Biochemist: The binder covers a mostly helical surface of a bacterial plasmid stabilization protein, along with a short strand and loop near that target's N-terminus.

The target sequence is: MYNLIFPFSYEEKAKKFLKKHPELQKQYAKVLELIEINPYHPSLRLHKFKTANFEGYSVAINISYRIAIDFLVTEHEIVFINIGDHKEIYGKK

The starting design, a 67-residue minibinder, is: MTEAQLRVAIEKTGSGIIVFTAVLKDLEESGELDDDTRRILERLIRDITERREAAKRALKEHLAANQ

The predicted pose of the binder on its target:
């Protein structure tokens, strides 16, 4: 089971995102539990990606929204990086 | 772990609780908080809190050992 790490920068983004999308609050909780248990679960559609400023992974909340994460050196810790739609996660920064 | 590492660990683990607590409150006030969502968020809050308290305890022991 993974320990989830929420830096302040992510928490500000998550707070803004969940205020804008209150209908996703329950799904968000389910996705976090699933990441904690098994980030490789097929429903999360985990995949590696790289931008100019970031290299790591994303998981799906639903077909429209994803969470960017990375695995820390210990491999039992997952740091949360960003949350949003395709453009927010994979677009230019 | 060094003192600096322990202080960073304390800061990292504390921030997650704010969003989860706000979501619980919003869902409860709207009447939409179900048993599964409450269980998940309350457990995440508990786990983060326990990790933070453990890190604080380790820092205290580290500082005491270096006197």
């Amino acid at each position: 089971m993974y320990n989830l790490i929420f830096p302040f920068s992510y928490e500000e983004k998550a707070k803004k995102f969940l205020k804008k999308h209150p209908e996703l609050q329950k799904q968000y909780a389910k996705v976090l539990e699933l990441i904690e248990i098994n980030p490789y679960h097929p429903s999360l559609r985990l995949h590696k990606f790289k931008t100019a400023n970031f290299e790591g992974y994303s998981v799906a909340i639903n077909i429209s929204y994803r969470i960017a994460i990375d695995f820390l050196v210990t491999e039992h810790e997952i740091v949360f990086i960003n949350i949003g739609d395709h453009k927010e996660i994979y677009g230019k920064k | 772990m060094t003192e600096a590492q322990l202080r960073v660990a304390i800061e990292k683990t504390g921030s997650g609780i704010i969003v989860f607590t706000a979501v619980l409150k919003d869902l409860e006030e709207s009447g939409e908080l179900d048993d599964d969502t409450r269980r998940i968020l309350e457990r995440l809050i508990r786990d983060i809190t326990e990790r933070r308290e453990a890190a604080k305890r380790a820092l205290k022991e580290h500082l005491a050992a270096n006197q």

How do they fit together?

Structural biologist: The binder's first helix runs from target I5 and F6 past E11 and K15 to Q25 and K26. Its second helix covers target A29, L32, E33 and E36 and reaches back to the strand. All structures and effects on binding here are computed predictions, not measurements.

Biochemist: What does S to R at position 15 of the binder do?

Structural biologist: Predicted affinity is much lower. In the first helix, S15 hydrogen-bonds to the backbone of target F6 and nestles against F8 and E11. The arginine design has no reliable modelled pose, so crowding by the long side chain is only an inference.

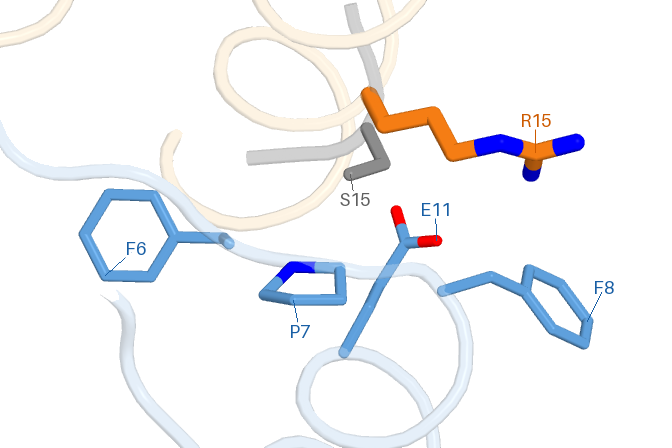
S to R at position 15 near target F6, P7, F8 and E11, with the old side chain gray, the new one orange and target residues blue. Each close-up shows one of several predicted models, with close polar atoms joined by dashes; the discussion ignores those that don't recur across predictions.

Biochemist: And G to M at position 16?

Structural biologist: Predicted binding is weaker. The glycine just grazes target F6 and E11. The placement with methionine is uncertain, but there may be little room for a side chain.

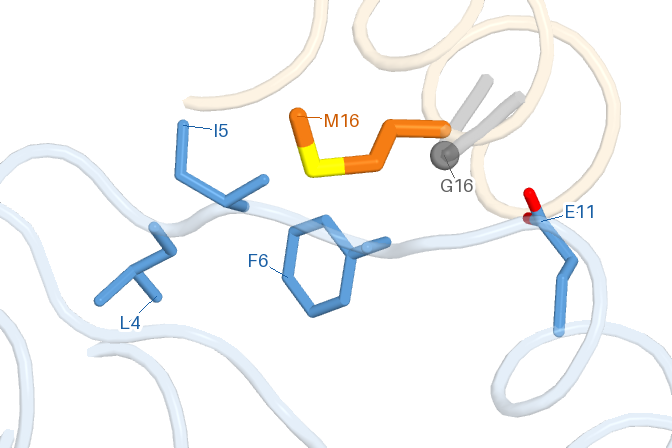
G to M at position 16, overlaid on the earlier pose near target F6 and E11.

Biochemist: What about R to W at position 39?

Structural biologist: That is computed to be highly unfavorable. R39, in the second helix, forms a salt bridge with target E33. No dependable pose emerges for tryptophan, which lacks the positive charge that pairing needs.

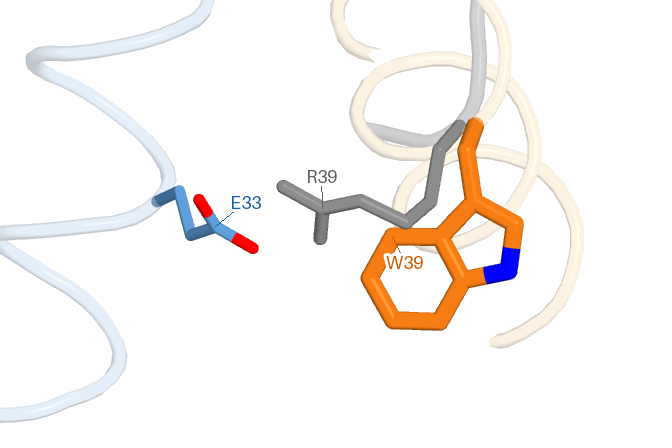
R to W at position 39, overlaid on the earlier pose beside target E33.

Biochemist: How does V to K at position 19 fare?

Structural biologist: Predicted binding is far weaker. The valine rests against target E11 and K15. Lysine cannot be placed with confidence, though its charge may be unwelcome so near target K15.

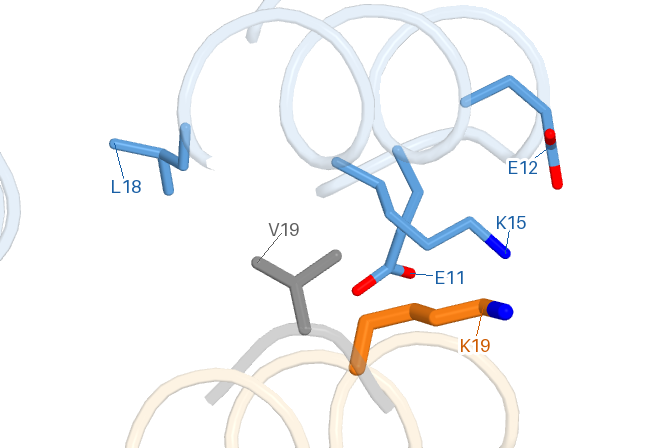
V to K at position 19, overlaid on the earlier pose near target E11 and K15.

Biochemist: And I to S at position 18?

Structural biologist: Predicted affinity is higher, making this the best design so far. Isoleucine hardly reaches target E11, whereas serine hydrogen-bonds to it through both side chain and backbone. A small hydroxyl group plausibly suits that carboxylate. Binder V19 also gains contact with target A14, while binder I40 loses target K30.

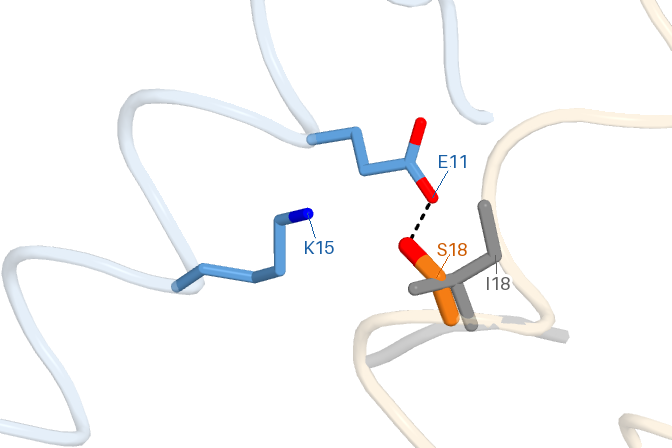
I to S at position 18, beside target E11 and K15.

Biochemist: With that serine in place, what does V to K at position 19 do?

Structural biologist: Again, predicted affinity is much lower. Valine here touches target E11, A14 and K15, and the lysine design has no trustworthy pose. The site seems to prefer a nonpolar side chain.

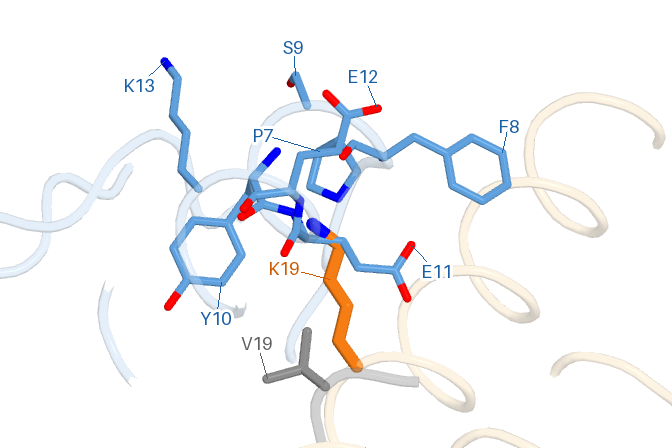
V to K at position 19, overlaid on the earlier pose near target Y10, E11 and E12.

Biochemist: What about E to D at position 29?

Structural biologist: Predicted binding is essentially unchanged, so glutamate stays. Neither acid keeps a lasting contact with the target from this first-helix position, although binder E32 gains a salt bridge to target K26.

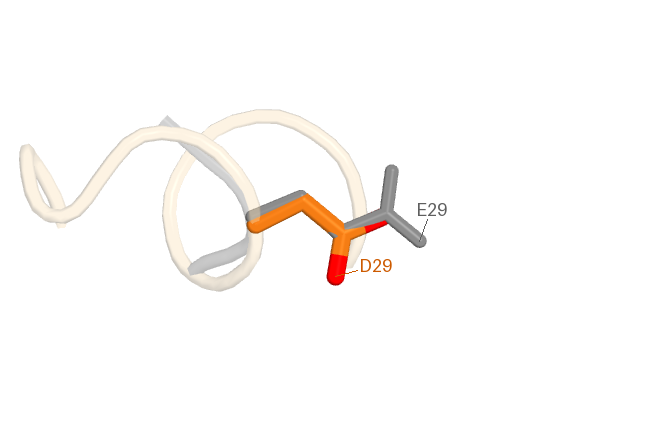
E to D at position 29, with no target residue close enough to draw.

Biochemist: And S to H at position 18?

Structural biologist: The mutation is computed to be unfavorable. Histidine leans on target K15 but gives up serine's hydrogen bonds to target E11, apparently a poor exchange.

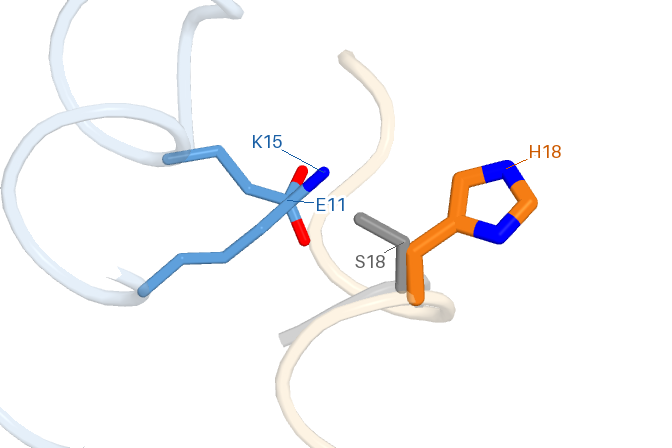
S to H at position 18, beside target E11 and K15.

Biochemist: What happens with S to W at position 15?

Structural biologist: Predicted binding is much weaker. Serine sits among target P7, F8 and E11 while bonding to the F6 backbone. Tryptophan, like arginine, leaves the pose unresolved, which suggests this spot cannot take bulk.

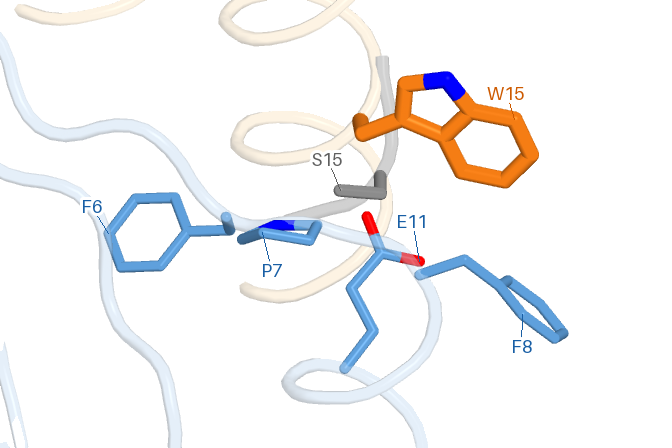
S to W at position 15, among target F6, P7, F8 and E11.

Biochemist: How about L to P at position 41?

Structural biologist: It is computed to be strongly unfavorable. The leucine lies against target A29. There is no reliable pose with proline, which lacks a backbone amide hydrogen and probably disrupts the second helix.

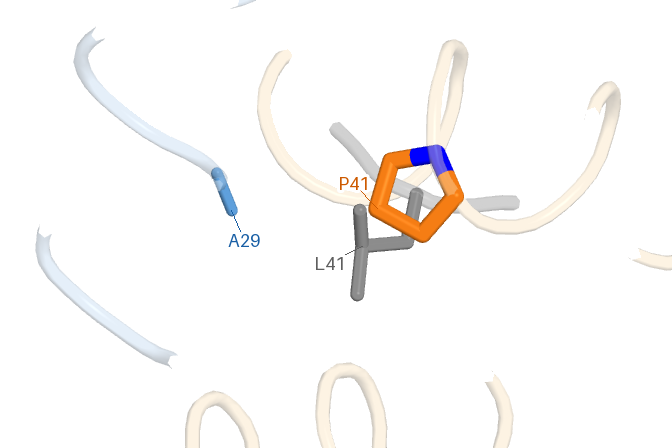
L to P at position 41, opposite target A29.

Biochemist: And L to V at position 41?

Structural biologist: Predicted affinity is far lower here too. Valine only brushes target A29, although binder I40 regains target K30. Being nonpolar seems insufficient, and leucine's reach and greater liking for helices may both matter.

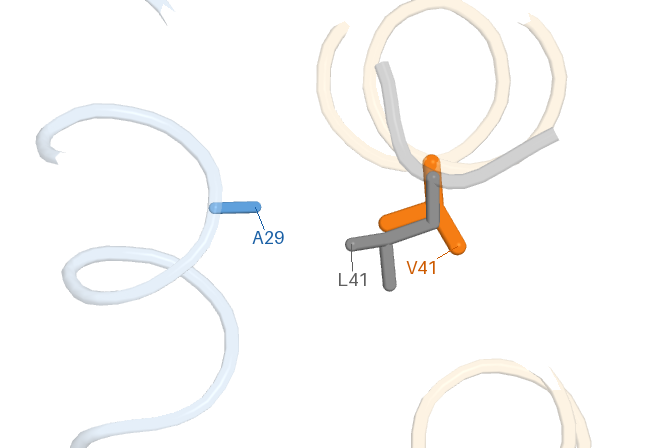
L to V at position 41, opposite target A29.

Biochemist: What does K to R at position 12 do?

Structural biologist: Predicted affinity stays about level, and lysine is kept. Lysine skims target I5 and F6, while arginine settles against I5 with the same charge and no evident benefit.

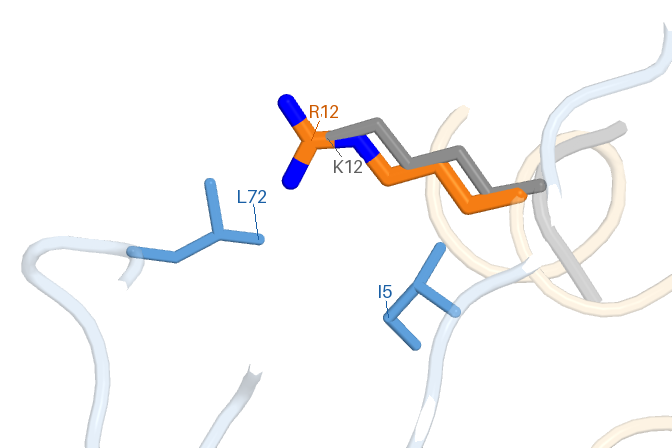
K to R at position 12, near target I5 and L72.

Biochemist: And E to K at position 32?

Structural biologist: That is computed to be neutral and is not carried forward. In the loop after the first helix, glutamate makes only glancing contact with target K26. Lysine's backbone hydrogen-bonds to that residue, but binder D26 loses its bond to target Q25 and binder T37 leaves target K26, perhaps cancelling the gain.

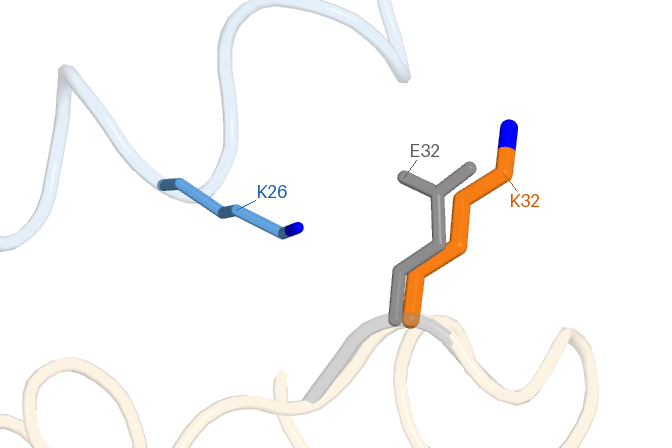
E to K at position 32, beside target K26.

Biochemist: What about V to L at position 19?

Structural biologist: Predicted binding is stronger, and this becomes the best design so far. Leucine keeps valine's contacts with target E11, A14 and K15 and adds a backbone hydrogen bond to E11, though binder S18 loses its side-chain bond there. The longer nonpolar group probably fills the space against the target helix better.

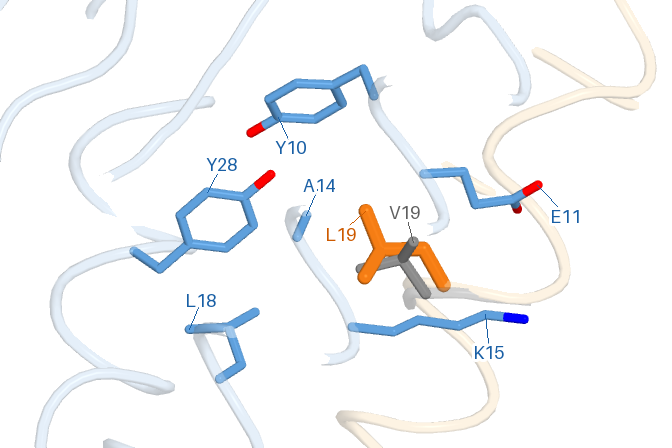
V to L at position 19, among target Y10, E11, A14, K15, L18 and Y28.

Biochemist: And V to Y at position 8?

Structural biologist: There is no real change in predicted affinity, so valine remains. Neither residue steadily engages the target from this early part of the first helix.

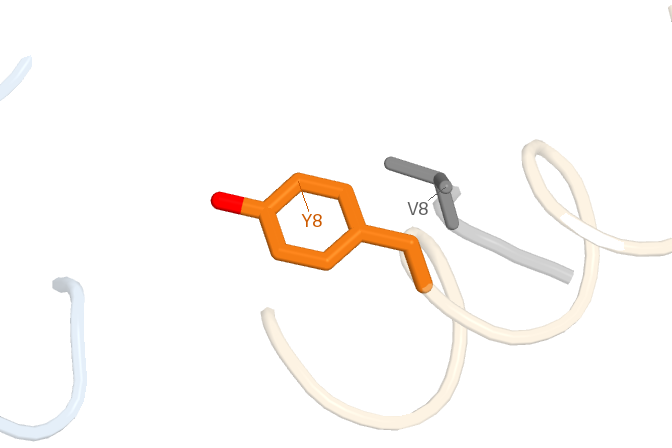
V to Y at position 8, with no target residue close enough to draw.

Biochemist: How does L to D at position 27 fare?

Structural biologist: Predicted binding is far weaker. Leucine, late in the first helix, presses against target Q25 and K26, presumably on their carbon-rich portions. Aspartate holds no stable contact. Farther off, binder S15 trades its hydrogen bond with the target F6 backbone for one with E11.

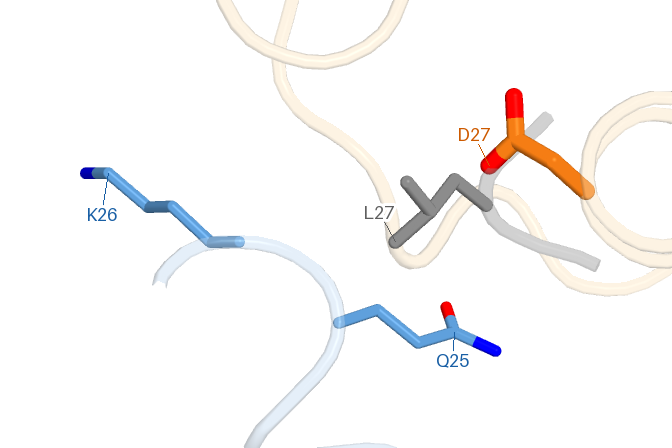
L to D at position 27, near target Q25 and K26.

Biochemist: And L to H at position 27?

Structural biologist: Predicted affinity is lower. Histidine replaces leucine's packing with a hydrogen bond to target Q25. Binder V23 and D26 both lose hold of that glutamine, with V23 shifting to target L18.

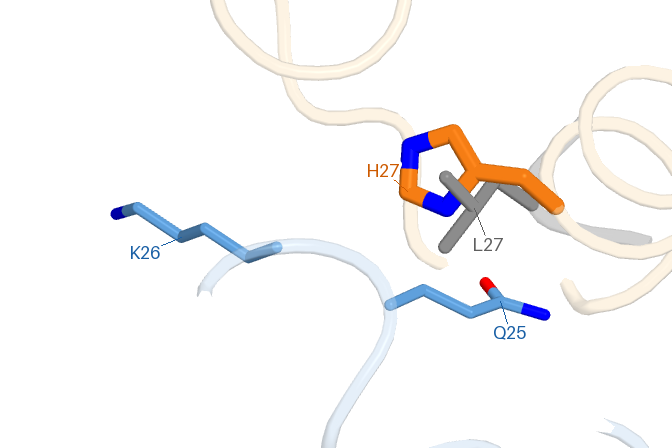
L to H at position 27, near target Q25 and K26.

Biochemist: What about L to S at position 27?

Structural biologist: This design is computed to be very unfavorable. Serine also hydrogen-bonds to target Q25 without reproducing leucine's packing. Nonpolar bulk appears to matter most here, and histidine's larger size may explain its milder penalty.

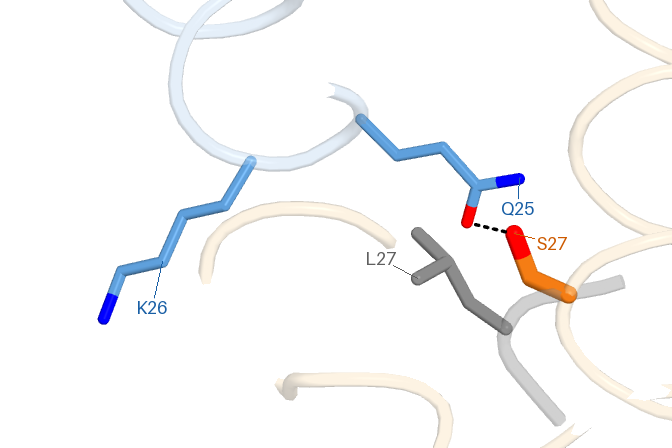
L to S at position 27, near target Q25 and K26.

Biochemist: And I to F at position 48?

Structural biologist: Predicted affinity is much higher, so the mutation is kept. From the second helix, isoleucine touches target F6 alone, while phenylalanine spans both L4 and F6. The broad ring likely covers this hydrophobic patch more fully. Among the accompanying shifts, binder K12 meets target F6, binder S15 and S18 gain hydrogen bonds to target E11, and S15 releases the target F6 backbone.

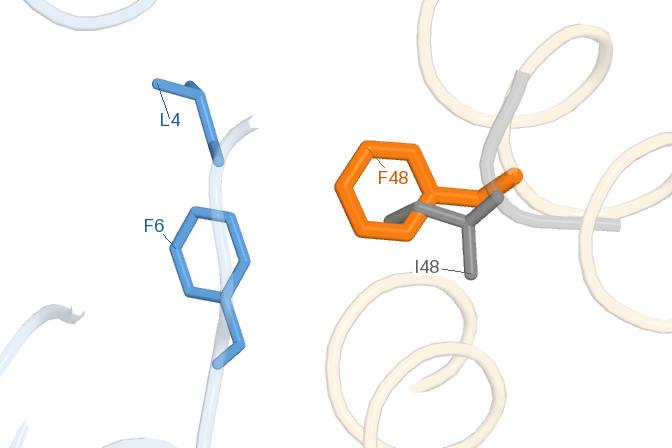
I to F at position 48, beside target L4 and F6.

Biochemist: Which design is best overall?

Structural biologist: The one combining I to S at position 18, V to L at position 19 and I to F at position 48. Its predicted binding is far stronger than the starting design's, and its interface is modelled with confidence.

Its sequence is: MTEAQLRVAIEKTGSGISLFTAVLKDLEESGELDDDTRRILERLIRDFTERREAAKRALKEHLAANQ

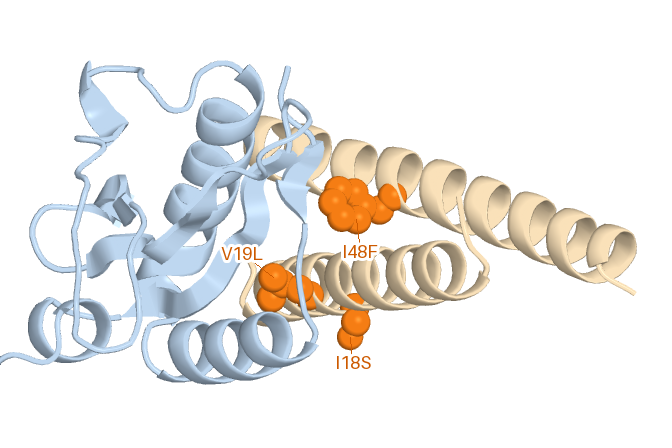
The whole final complex, with the target pale blue, the binder pale orange and the side chains that differ from the start as orange spheres.

Biochemist: So what does this target want from a binder?

Structural biologist: The predictions favor well-fitted nonpolar side chains: phenylalanine at binder position 48 over target L4 and F6, leucine at 19 against target F6, Y10, A14, K15 and Y28, leucine at 27 on target Q25 and K26, and leucine at 41 on target A29. Binder F20 and L44 also cover target L32, though no mutation probes them.

Among polar residues, they favor small serines at binder positions 15 and 18, which hydrogen-bond to target E11, and arginine at 39, paired with target E33. The substitutions at binder positions 8, 12, 29 and 32 make little difference. The predictions argue against bulky residues at 15, 16 and 18, lysine at 19, polar or acidic residues at 27, tryptophan at 39, and proline or valine at 41.